# Designing a nanobody against Ribonuclease P protein

The target is the protein component of Ribonuclease P from Lactococcus.

Target sequence: MALKKALRIKKKRDFDNIFSARKSTANKKFIVYEIPSQTTHFRAAVSVSKKIGNAVVRNRIKRLVRHALVPLSSELSQTDFVIICRQGVETLSFEEVQKNLAHVLKVSKIYKKV

Starting nanobody, numbered sequentially along the chain: QWQLVESGGGLVQAGGSLRLSCTASGFTVSTVQMGWYRQTAGNEREWVAFIFPEGLTFYADSVEGRFTISRDNAKNTVYLQMNSLKPEDTAVYYCAADDIIEGQRSEALYWGQGTPVTVSS

Co-folded model of the target and the binder:
């Protein structure tokens, strides 16, 4: 189960806009930067530092995080956001990734449920 | 409390290079998101580059491949190496820090006083 490509941020200009808005939220595993989306849905990108692991490890983490977003999709606001994975994320199970991701998205108010 | 001091600006010919420095006091640069912005007269400040606590870097499209952000934690200093400078890079360059507080949305962005850069053709 993978996040649809239409929901992924790819264009450099989109990253420029998100980082220019300067809205961030963090917990121990994730930092999230966000801006309201010009689409009718959310869009997301996942970034993983080279400090966390080699390319294989980083790609596995990106897939886990994208997978964890799928069950939340209907509850996310119309927001473009970049998920920056913090050191320690590589040790998490899928369930722990889901819990930590849901937490940071709730604090950021991207996750709409009260 | 939190202070940021930029230096290294000046006048340079197109195609030249400059290295800007931003020395922080009151906090540790490796624990927050650090960045550079620039501003021309009559315009809003424009994002240039970020470096995150985990070491990830991001660049505005207009500078990618020419500018490099880096960090020296021992000196509590962030740098912007600017190569292949163009007249369009003429601006006042500001260092900025985003206070990343776990469990909260960030409410504060801290700025230096700026260092002017002029690129002549």
């Amino acid at each position: 189960m993978a996040l649809k490509k239409a929901l992924r941020i790819k264009k450099k200009r989109d990253f420029d806009n998100i980082f220019s808005a300067r809205k961030s939220t963090a917990n121990k595993k994730f930092i999230v930067y966000e801006i309201p989306s010009q689409t009718t849905h959310f869009r997301a990108a996942v970034s993983v530092s080279k400090k966390i692991g080699n390319a294989v490890v980083r790609n596995r983490i990106k897939r886990l995080v994208r997978h964890a977003l799928v069950p939340l999709s209907s509850e996310l606001s119309q927001t473009d956001f970049v998920i920056i994975c913090r050191q320690g994320v590589e040790t998490l199970s899928f369930e722990e990734v889901q819990k930590n991701l849901a937490h940071v998205l709730k604090v950021s108010k991207i996750y709409k449920k009260v | 409390q939190w202070q940021l001091v930029e230096s290294g600006g000046g006048l340079v010919q197109a195609g030249g290079s400059l290295r800007l420095s931003c020395t922080a006091s009151g906090f540790t640069v490796s624990t927050v998101q650090m960045g550079w912005y620039r501003q021309t007269a009559g315009n809003e400040r424009e994002w240039v580059a970020f470096i995150f606590p985990e070491g990830l870097t991001f660049y505005a499209d207009s500078v990618e491949g020419r500018f490099t952000i880096s960090r020296d934690n021992a000196k509590n200093t962030v740098y912007l190496q600017m190569n292949s400078l163009k007249p369009e890079d003429t601006a006042v360059y500001y260092c900025a820090a985003d206070d990343i507080i776990e469990g909260q949305r960030s409410e504060a962005l801290y700025w230096g006083q700026g260092t002017p850069v002029t690129v002549s053709s």

All structures and outcomes here are computed predictions, not laboratory measurements.

## Round 1

Problem. The starting nanobody is the template, meaning the best design so far. What is the expected effect on binding of asparagine in place of Ser106, in its CDR3 loop?

Solution. It is expected to have essentially no effect. Both residues form a backbone-to-backbone hydrogen bond with target Ser24. Asparagine trades serine's packing against Ser24 for a further hydrogen bond to it, while binder Arg105 loses contact with target Thr25. The gains and losses may cancel, and the template keeps Ser106.

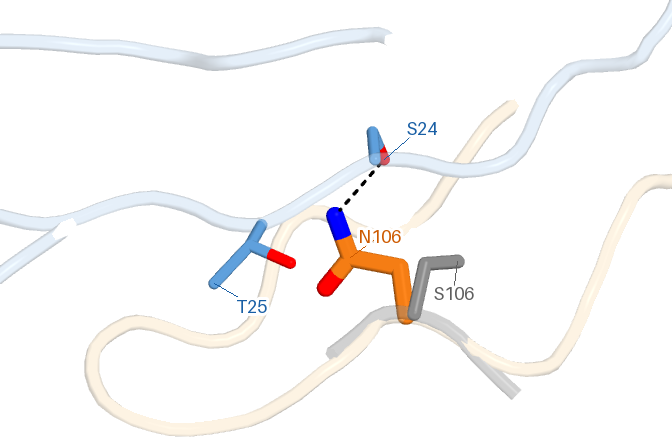
Asparagine (orange) in place of Ser106 (gray), with target Ser24 and Thr25 (blue). These views use one predicted model apiece and draw its polar contacts as dashes; the discussion ignores those that don't recur across predictions.

## Round 2

Problem. Is phenylalanine in place of Leu56, in the binder's CDR2, likely to harm binding?

Solution. Yes, it is predicted to be harmful. Leucine rests against target Ser47, Ser49 and Ile84, whereas the mutant cannot be placed reliably on the target. The rigid aromatic ring may fit this spot poorly, though there are no dependable new contacts to confirm that. Leu56 stays.

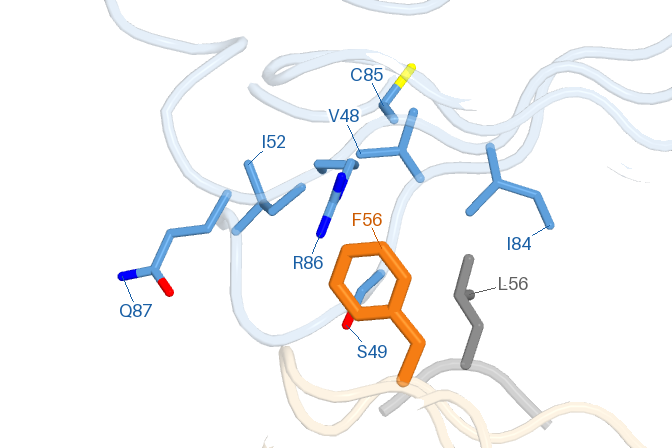
Phenylalanine in place of Leu56, with target residues including Val48, Ser49 and Ile84.

## Round 3

Problem. In what direction, if any, would methionine in place of Arg105, in CDR3, move binding?

Solution. Predicted binding moves sharply downward. Arginine forms a salt bridge with target Glu34 and lies against Thr25 and Ser108, although the target's positive Lys23 and Lys109 are close by. Methionine is also long but has no charge, and its binding arrangement is uncertain. The salt bridge seems to be worth more than any relief from repulsion, so Arg105 stays.

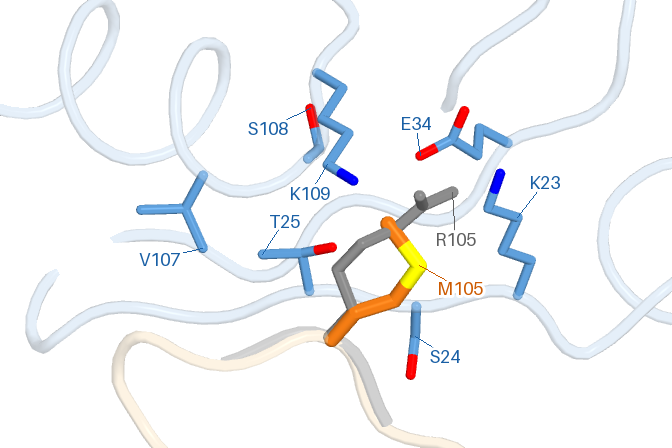
Methionine in place of Arg105, with target Lys23, Thr25, Glu34, Ser108 and Lys109.

## Round 4

Problem. What is the expected effect of leucine in place of Ile100, in CDR3?

Solution. It is expected to enhance binding. Both isomers make a hydrophobic contact with target Ile31, and elsewhere binder Ser106 stops packing against target Ser24. These contacts do not explain the gain, though moving the branch away from the backbone may ease the fit. Leu100 enters the template.

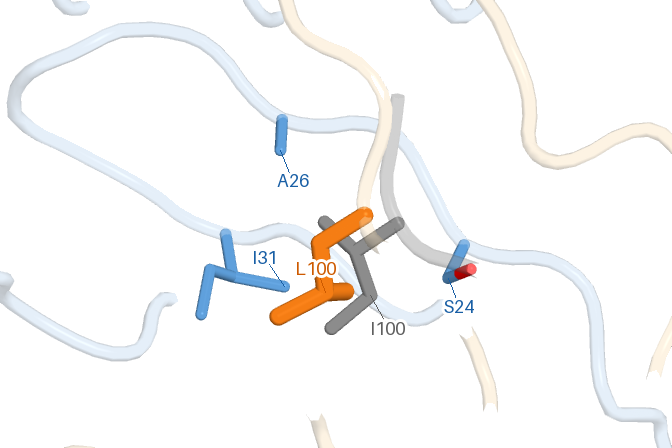
Leucine in place of Ile100, with target Ser24, Ala26 and Ile31.

## Round 5

Problem. Are phenylalanine in place of Leu100 and threonine in place of Gln104, both in CDR3, likely to harm binding when made together?

Solution. Yes, the pair is predicted to be harmful. Phenylalanine keeps leucine's contact with target Ile31 and also reaches target Ser24, Ala26 and Tyr33. Threonine, like glutamine, only grazes target Thr25, Ala26 and Val107. Broader contact need not mean a better fit. The ring may crowd the site, but neither mutation can be blamed alone, and both are dropped.

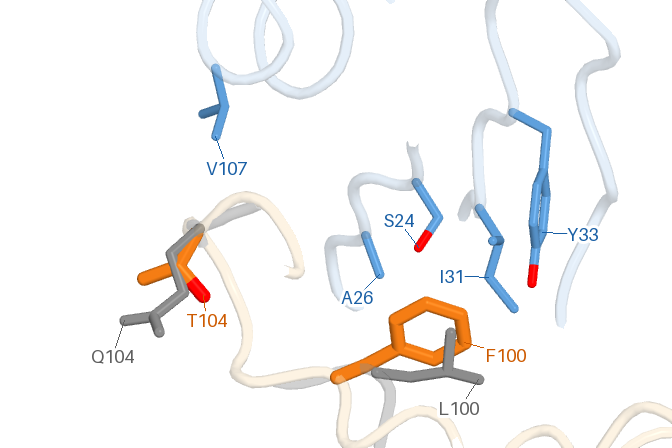
Phenylalanine in place of Leu100 and threonine in place of Gln104, with target Ser24, Ala26, Ile31, Tyr33 and Val107.

## Round 6

Problem. Which way, if at all, would valine in place of Leu56, in CDR2, move binding?

Solution. The predicted direction is downward. In the current template, leucine spans target Ser47, Val48 and Ser49, while the shorter valine reaches only Ser49. Since the larger phenylalanine also loses ground, this position appears to favor leucine's intermediate size and its shape. The template is unchanged.

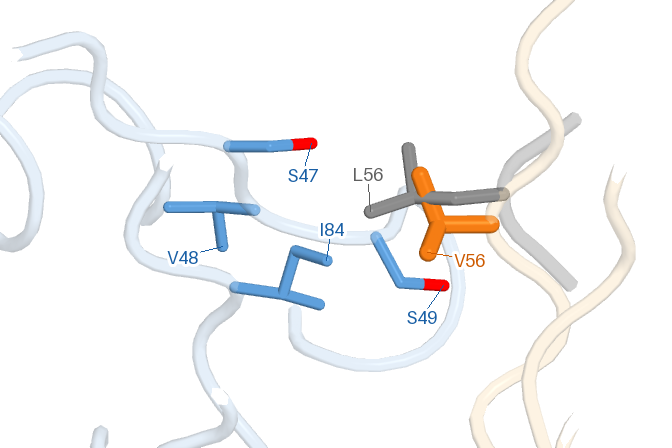
Valine in place of Leu56, with target Ser47, Val48, Ser49 and Ile84.

## Round 7

Problem. What is the expected effect of tryptophan in place of Tyr59, in CDR2, together with proline in place of Glu102, in CDR3?

Solution. The pair is expected to enhance binding. Tyrosine makes a backbone hydrogen bond to target Lys12, whereas tryptophan only brushes target Lys12 and Asp16. Proline keeps glutamate's contact with target Asn27 but gives up both packing and a salt bridge with target Lys28.

Lost contacts do not account for an improvement. Proline might stiffen the loop in a useful shape, but this round cannot separate the mutations. Both join the template.

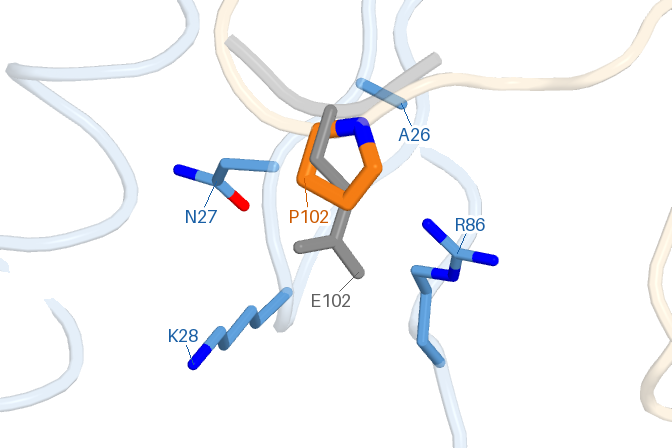
Proline in place of Glu102, with target Ala26, Asn27, Lys28 and Arg86.

## Round 8

Problem. Is histidine in place of Phe52, in CDR2, likely to harm binding?

Solution. Yes, it is predicted to be very harmful. Phenylalanine covers a hydrophobic patch formed by target Ile31, Tyr33 and Ile84. With histidine, no trustworthy arrangement of the complex emerges. Its smaller, more polar ring is probably a poor match for that greasy surface, and Phe52 is retained.

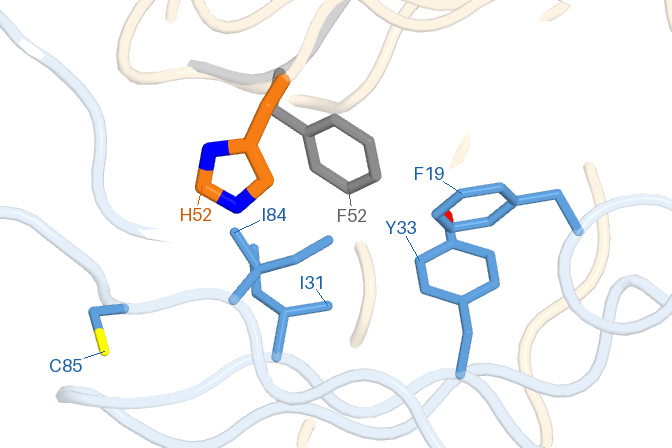
Histidine in place of Phe52, overlaid on the template's pose, with target Phe19, Ile31, Tyr33 and Ile84.

## Round 9

Problem. In what direction, if any, would leucine in place of Glu54, in CDR2, move binding?

Solution. Predicted binding falls steeply. Glutamate lies against target Arg86 and Gln87, forming a salt bridge with the former and a hydrogen bond to the latter's backbone. Its own backbone bonds to target Ser49. The mutant's placement is unreliable, plausibly because a hydrocarbon side chain can supply neither charge nor hydrogen bonds. Glu54 stays.

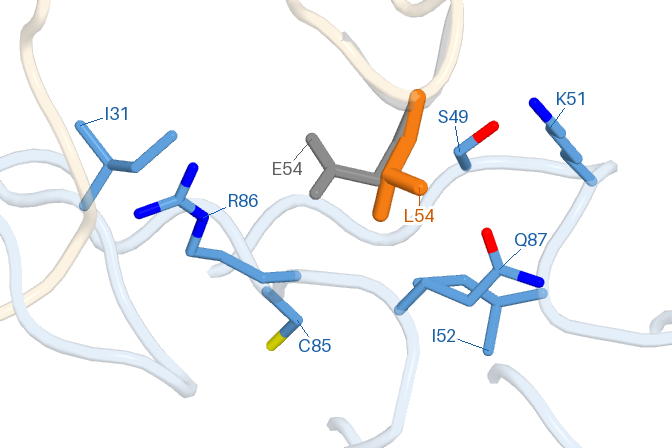
Leucine in place of Glu54, overlaid on the template's pose, with target residues including Ser49, Arg86 and Gln87.

## Round 10

Problem. What is the expected effect of arginine in place of Ala108, in CDR3?

Solution. It is expected to enhance binding. Neither residue touches the target consistently, so direct contacts offer no explanation. An indirect effect on the loop's shape is possible but unproven. Arg108 is carried forward in the template.

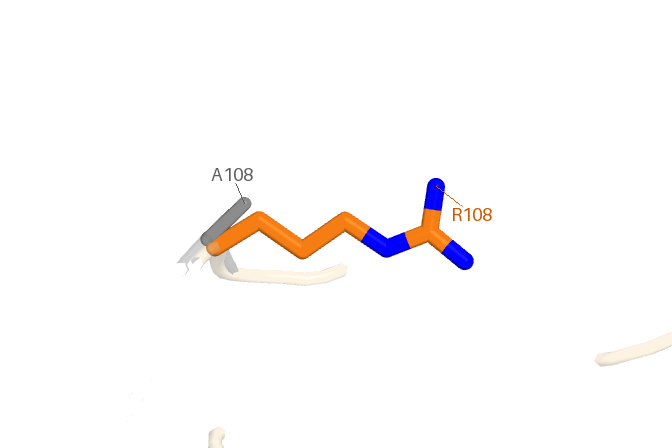
Arginine in place of Ala108, with no target residue near enough to be drawn.

## Round 11

Problem. Is tyrosine in place of Trp59, in CDR2, combined with arginine in place of Ile101, in CDR3, likely to harm binding?

Solution. Yes, the combination is predicted to be harmful. In the current template, Trp59 makes a backbone hydrogen bond to target Lys12, and tyrosine does the same. Either residue at binder position 101 merely skims target Ala26.

Elsewhere, binder Trp47 gains contact with target Ser20, and binder Glu54 regains a salt bridge with target Arg86 that the template now lacks. Against that, binder Ser106 loses a hydrogen bond to target Ser24, and binder Arg105 nears the like charge of target Lys23. These mixed shifts single out neither mutation, and neither is kept.

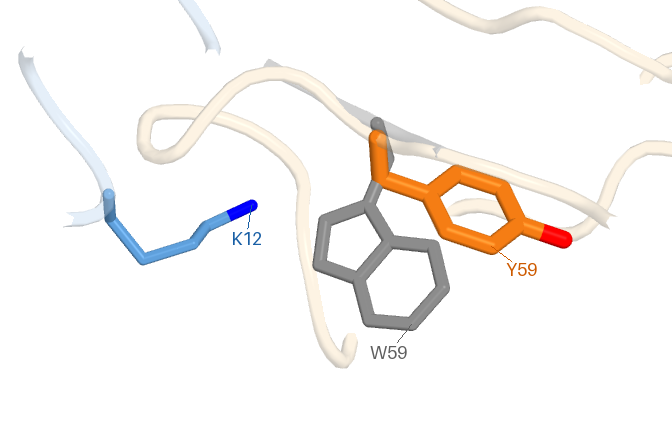
Tyrosine in place of Trp59, with target Lys12.

## Round 12

Problem. Which way, if at all, would valine in place of Trp59, in CDR2, move binding?

Solution. Predicted binding stays about where it is. The hydrogen bond to target Lys12 survives, as it uses the binder's backbone. Binder Trp47 and Phe58 gain contacts with target Ser20 and Phe15 respectively, while binder Leu56 loses touch with target Val48.

The side chain at position 59 seems to matter little. This hints, without proving it, that the CDR3 mutations drive the outcomes of rounds 7 and 11. The template keeps Trp59.

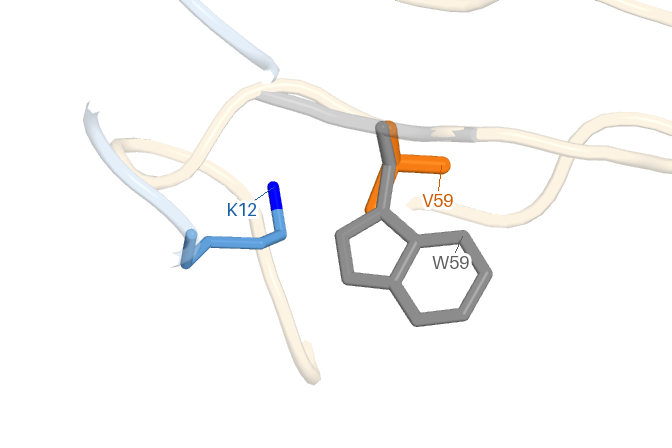
Valine in place of Trp59, with target Lys12.

## Round 13

Problem. What is the expected effect of threonine in place of Phe50, in CDR2?

Solution. It is expected to diminish binding greatly. Phenylalanine nestles against the aromatic target residues Phe19 and Tyr33, while the small, polar threonine makes no lasting contact. Binder Ser106 also loses a hydrogen bond to target Ser24.

New contacts link binder Trp47, Phe52 and Glu54 to target Ser20, Phe19 and Arg86 respectively, but they apparently cannot make up for the missing ring. Phe50 stays.

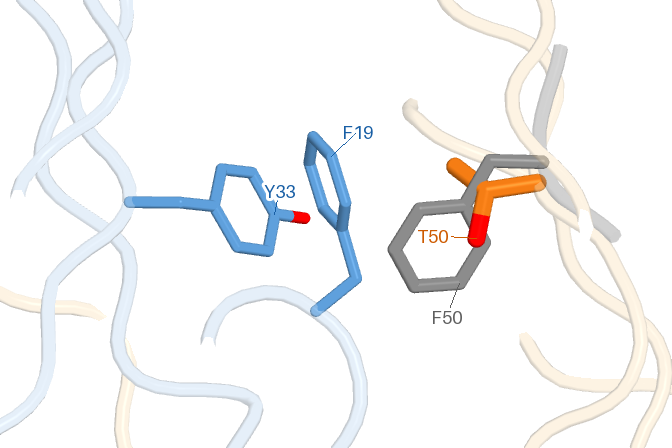
Threonine in place of Phe50, with target Phe19 and Tyr33.

## Round 14

Problem. Is tyrosine in place of Glu54, in CDR2, likely to harm binding?

Solution. Yes, the predicted harm is large. Tyrosine preserves the backbone hydrogen bond to target Ser49 and the packing against target Arg86 and Gln87, but loses the hydrogen bond to Gln87's backbone.

Taken with the leucine result, this suggests that packing alone is insufficient. A carboxylate can accept that hydrogen bond and complement the nearby positive charge, even though the current template shows no salt bridge here. Glu54 is retained.

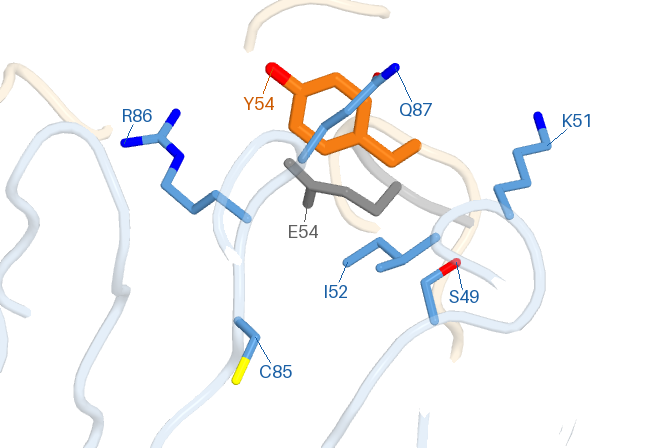
Tyrosine in place of Glu54, with target Ser49, Lys51, Arg86 and Gln87.

## Round 15

Problem. In what direction, if any, would alanine in place of Phe50, in CDR2, move binding?

Solution. The predicted direction is downward. Alanine's methyl group does not maintain the contacts with target Phe19 and Tyr33. Binder Trp47, Phe52 and Trp59 gain packing against target Ser20, Phe19 and Lys12 respectively. Meanwhile, binder Arg105 loses contact with target Thr25, and binder Ser106 loses a hydrogen bond to target Ser24.

Both replacements point to a need for the ring, though the contacts do not clearly explain why alanine costs less than threonine. The template keeps Phe50.

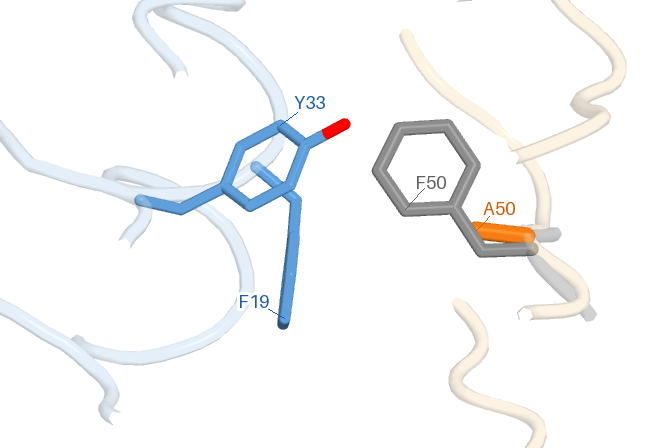
Alanine in place of Phe50, with target Phe19 and Tyr33.

## Round 16

Problem. What is the expected effect of proline in place of Gly103 together with isoleucine in place of Leu109, both in CDR3?

Solution. The pair is expected to diminish binding greatly. Gly103 forms a backbone-to-backbone hydrogen bond with target Ala26, and Leu109 makes only glancing contact with target Arg22. The mutant has no reliable placement. Proline lacks an amide hydrogen and restricts the backbone, making it the likelier cause, but it is not tested alone. Both mutations are dropped.

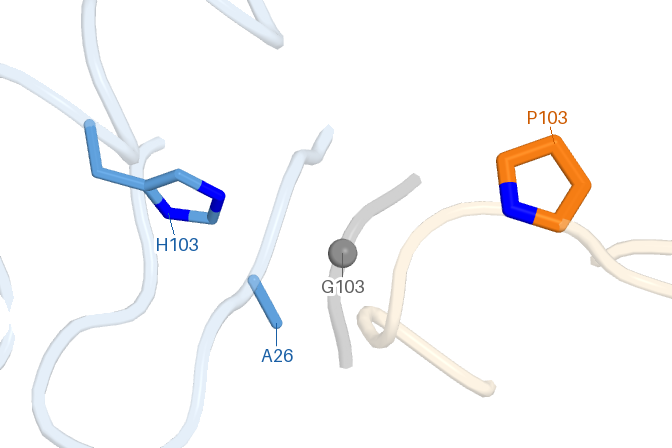
Proline in place of Gly103, overlaid on the template's pose, with target Ala26 and His103.

## The resulting design

The best design is the template from round 10, which is predicted to bind far better than the starting nanobody. It carries tryptophan in place of Tyr59, leucine in place of Ile100, proline in place of Glu102 and arginine in place of Ala108, and its interface is modelled with confidence.

Final sequence: QWQLVESGGGLVQAGGSLRLSCTASGFTVSTVQMGWYRQTAGNEREWVAFIFPEGLTFWADSVEGRFTISRDNAKNTVYLQMNSLKPEDTAVYYCAADDLIPGQRSERLYWGQGTPVTVSS

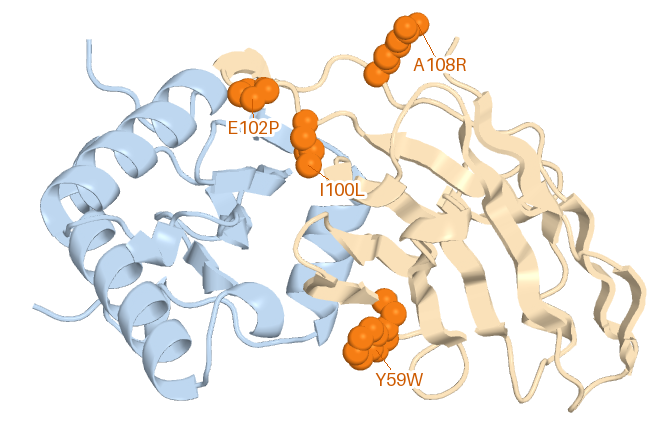
The final complex, with the target pale blue, the binder pale orange and the mutated side chains as orange spheres.

## What this target wants from a binder

In CDR2, the predictions favor nonpolar aromatic rings at positions 50 and 52, covering target Phe19, Ile31, Tyr33 and Ile84. They also favor glutamate at 54, beside target Arg86 and Gln87, and leucine at 56 over a larger or smaller side chain.

In CDR3, they favor leucine at 100 against target Ile31, arginine at 105 opposite target Glu34, and probably glycine at 103 for backbone pairing with target Ala26. Binder positions 59 and 106 bond through their backbones and tolerate the single replacements tried. Binder Arg108 helps without steady contact, and Pro102 is supported only as part of a pair.

The predictions argue against shrinking the binder's rings at 50 and 52 or making them polar, against removing the charges at 54 and 105, and probably against proline at 103.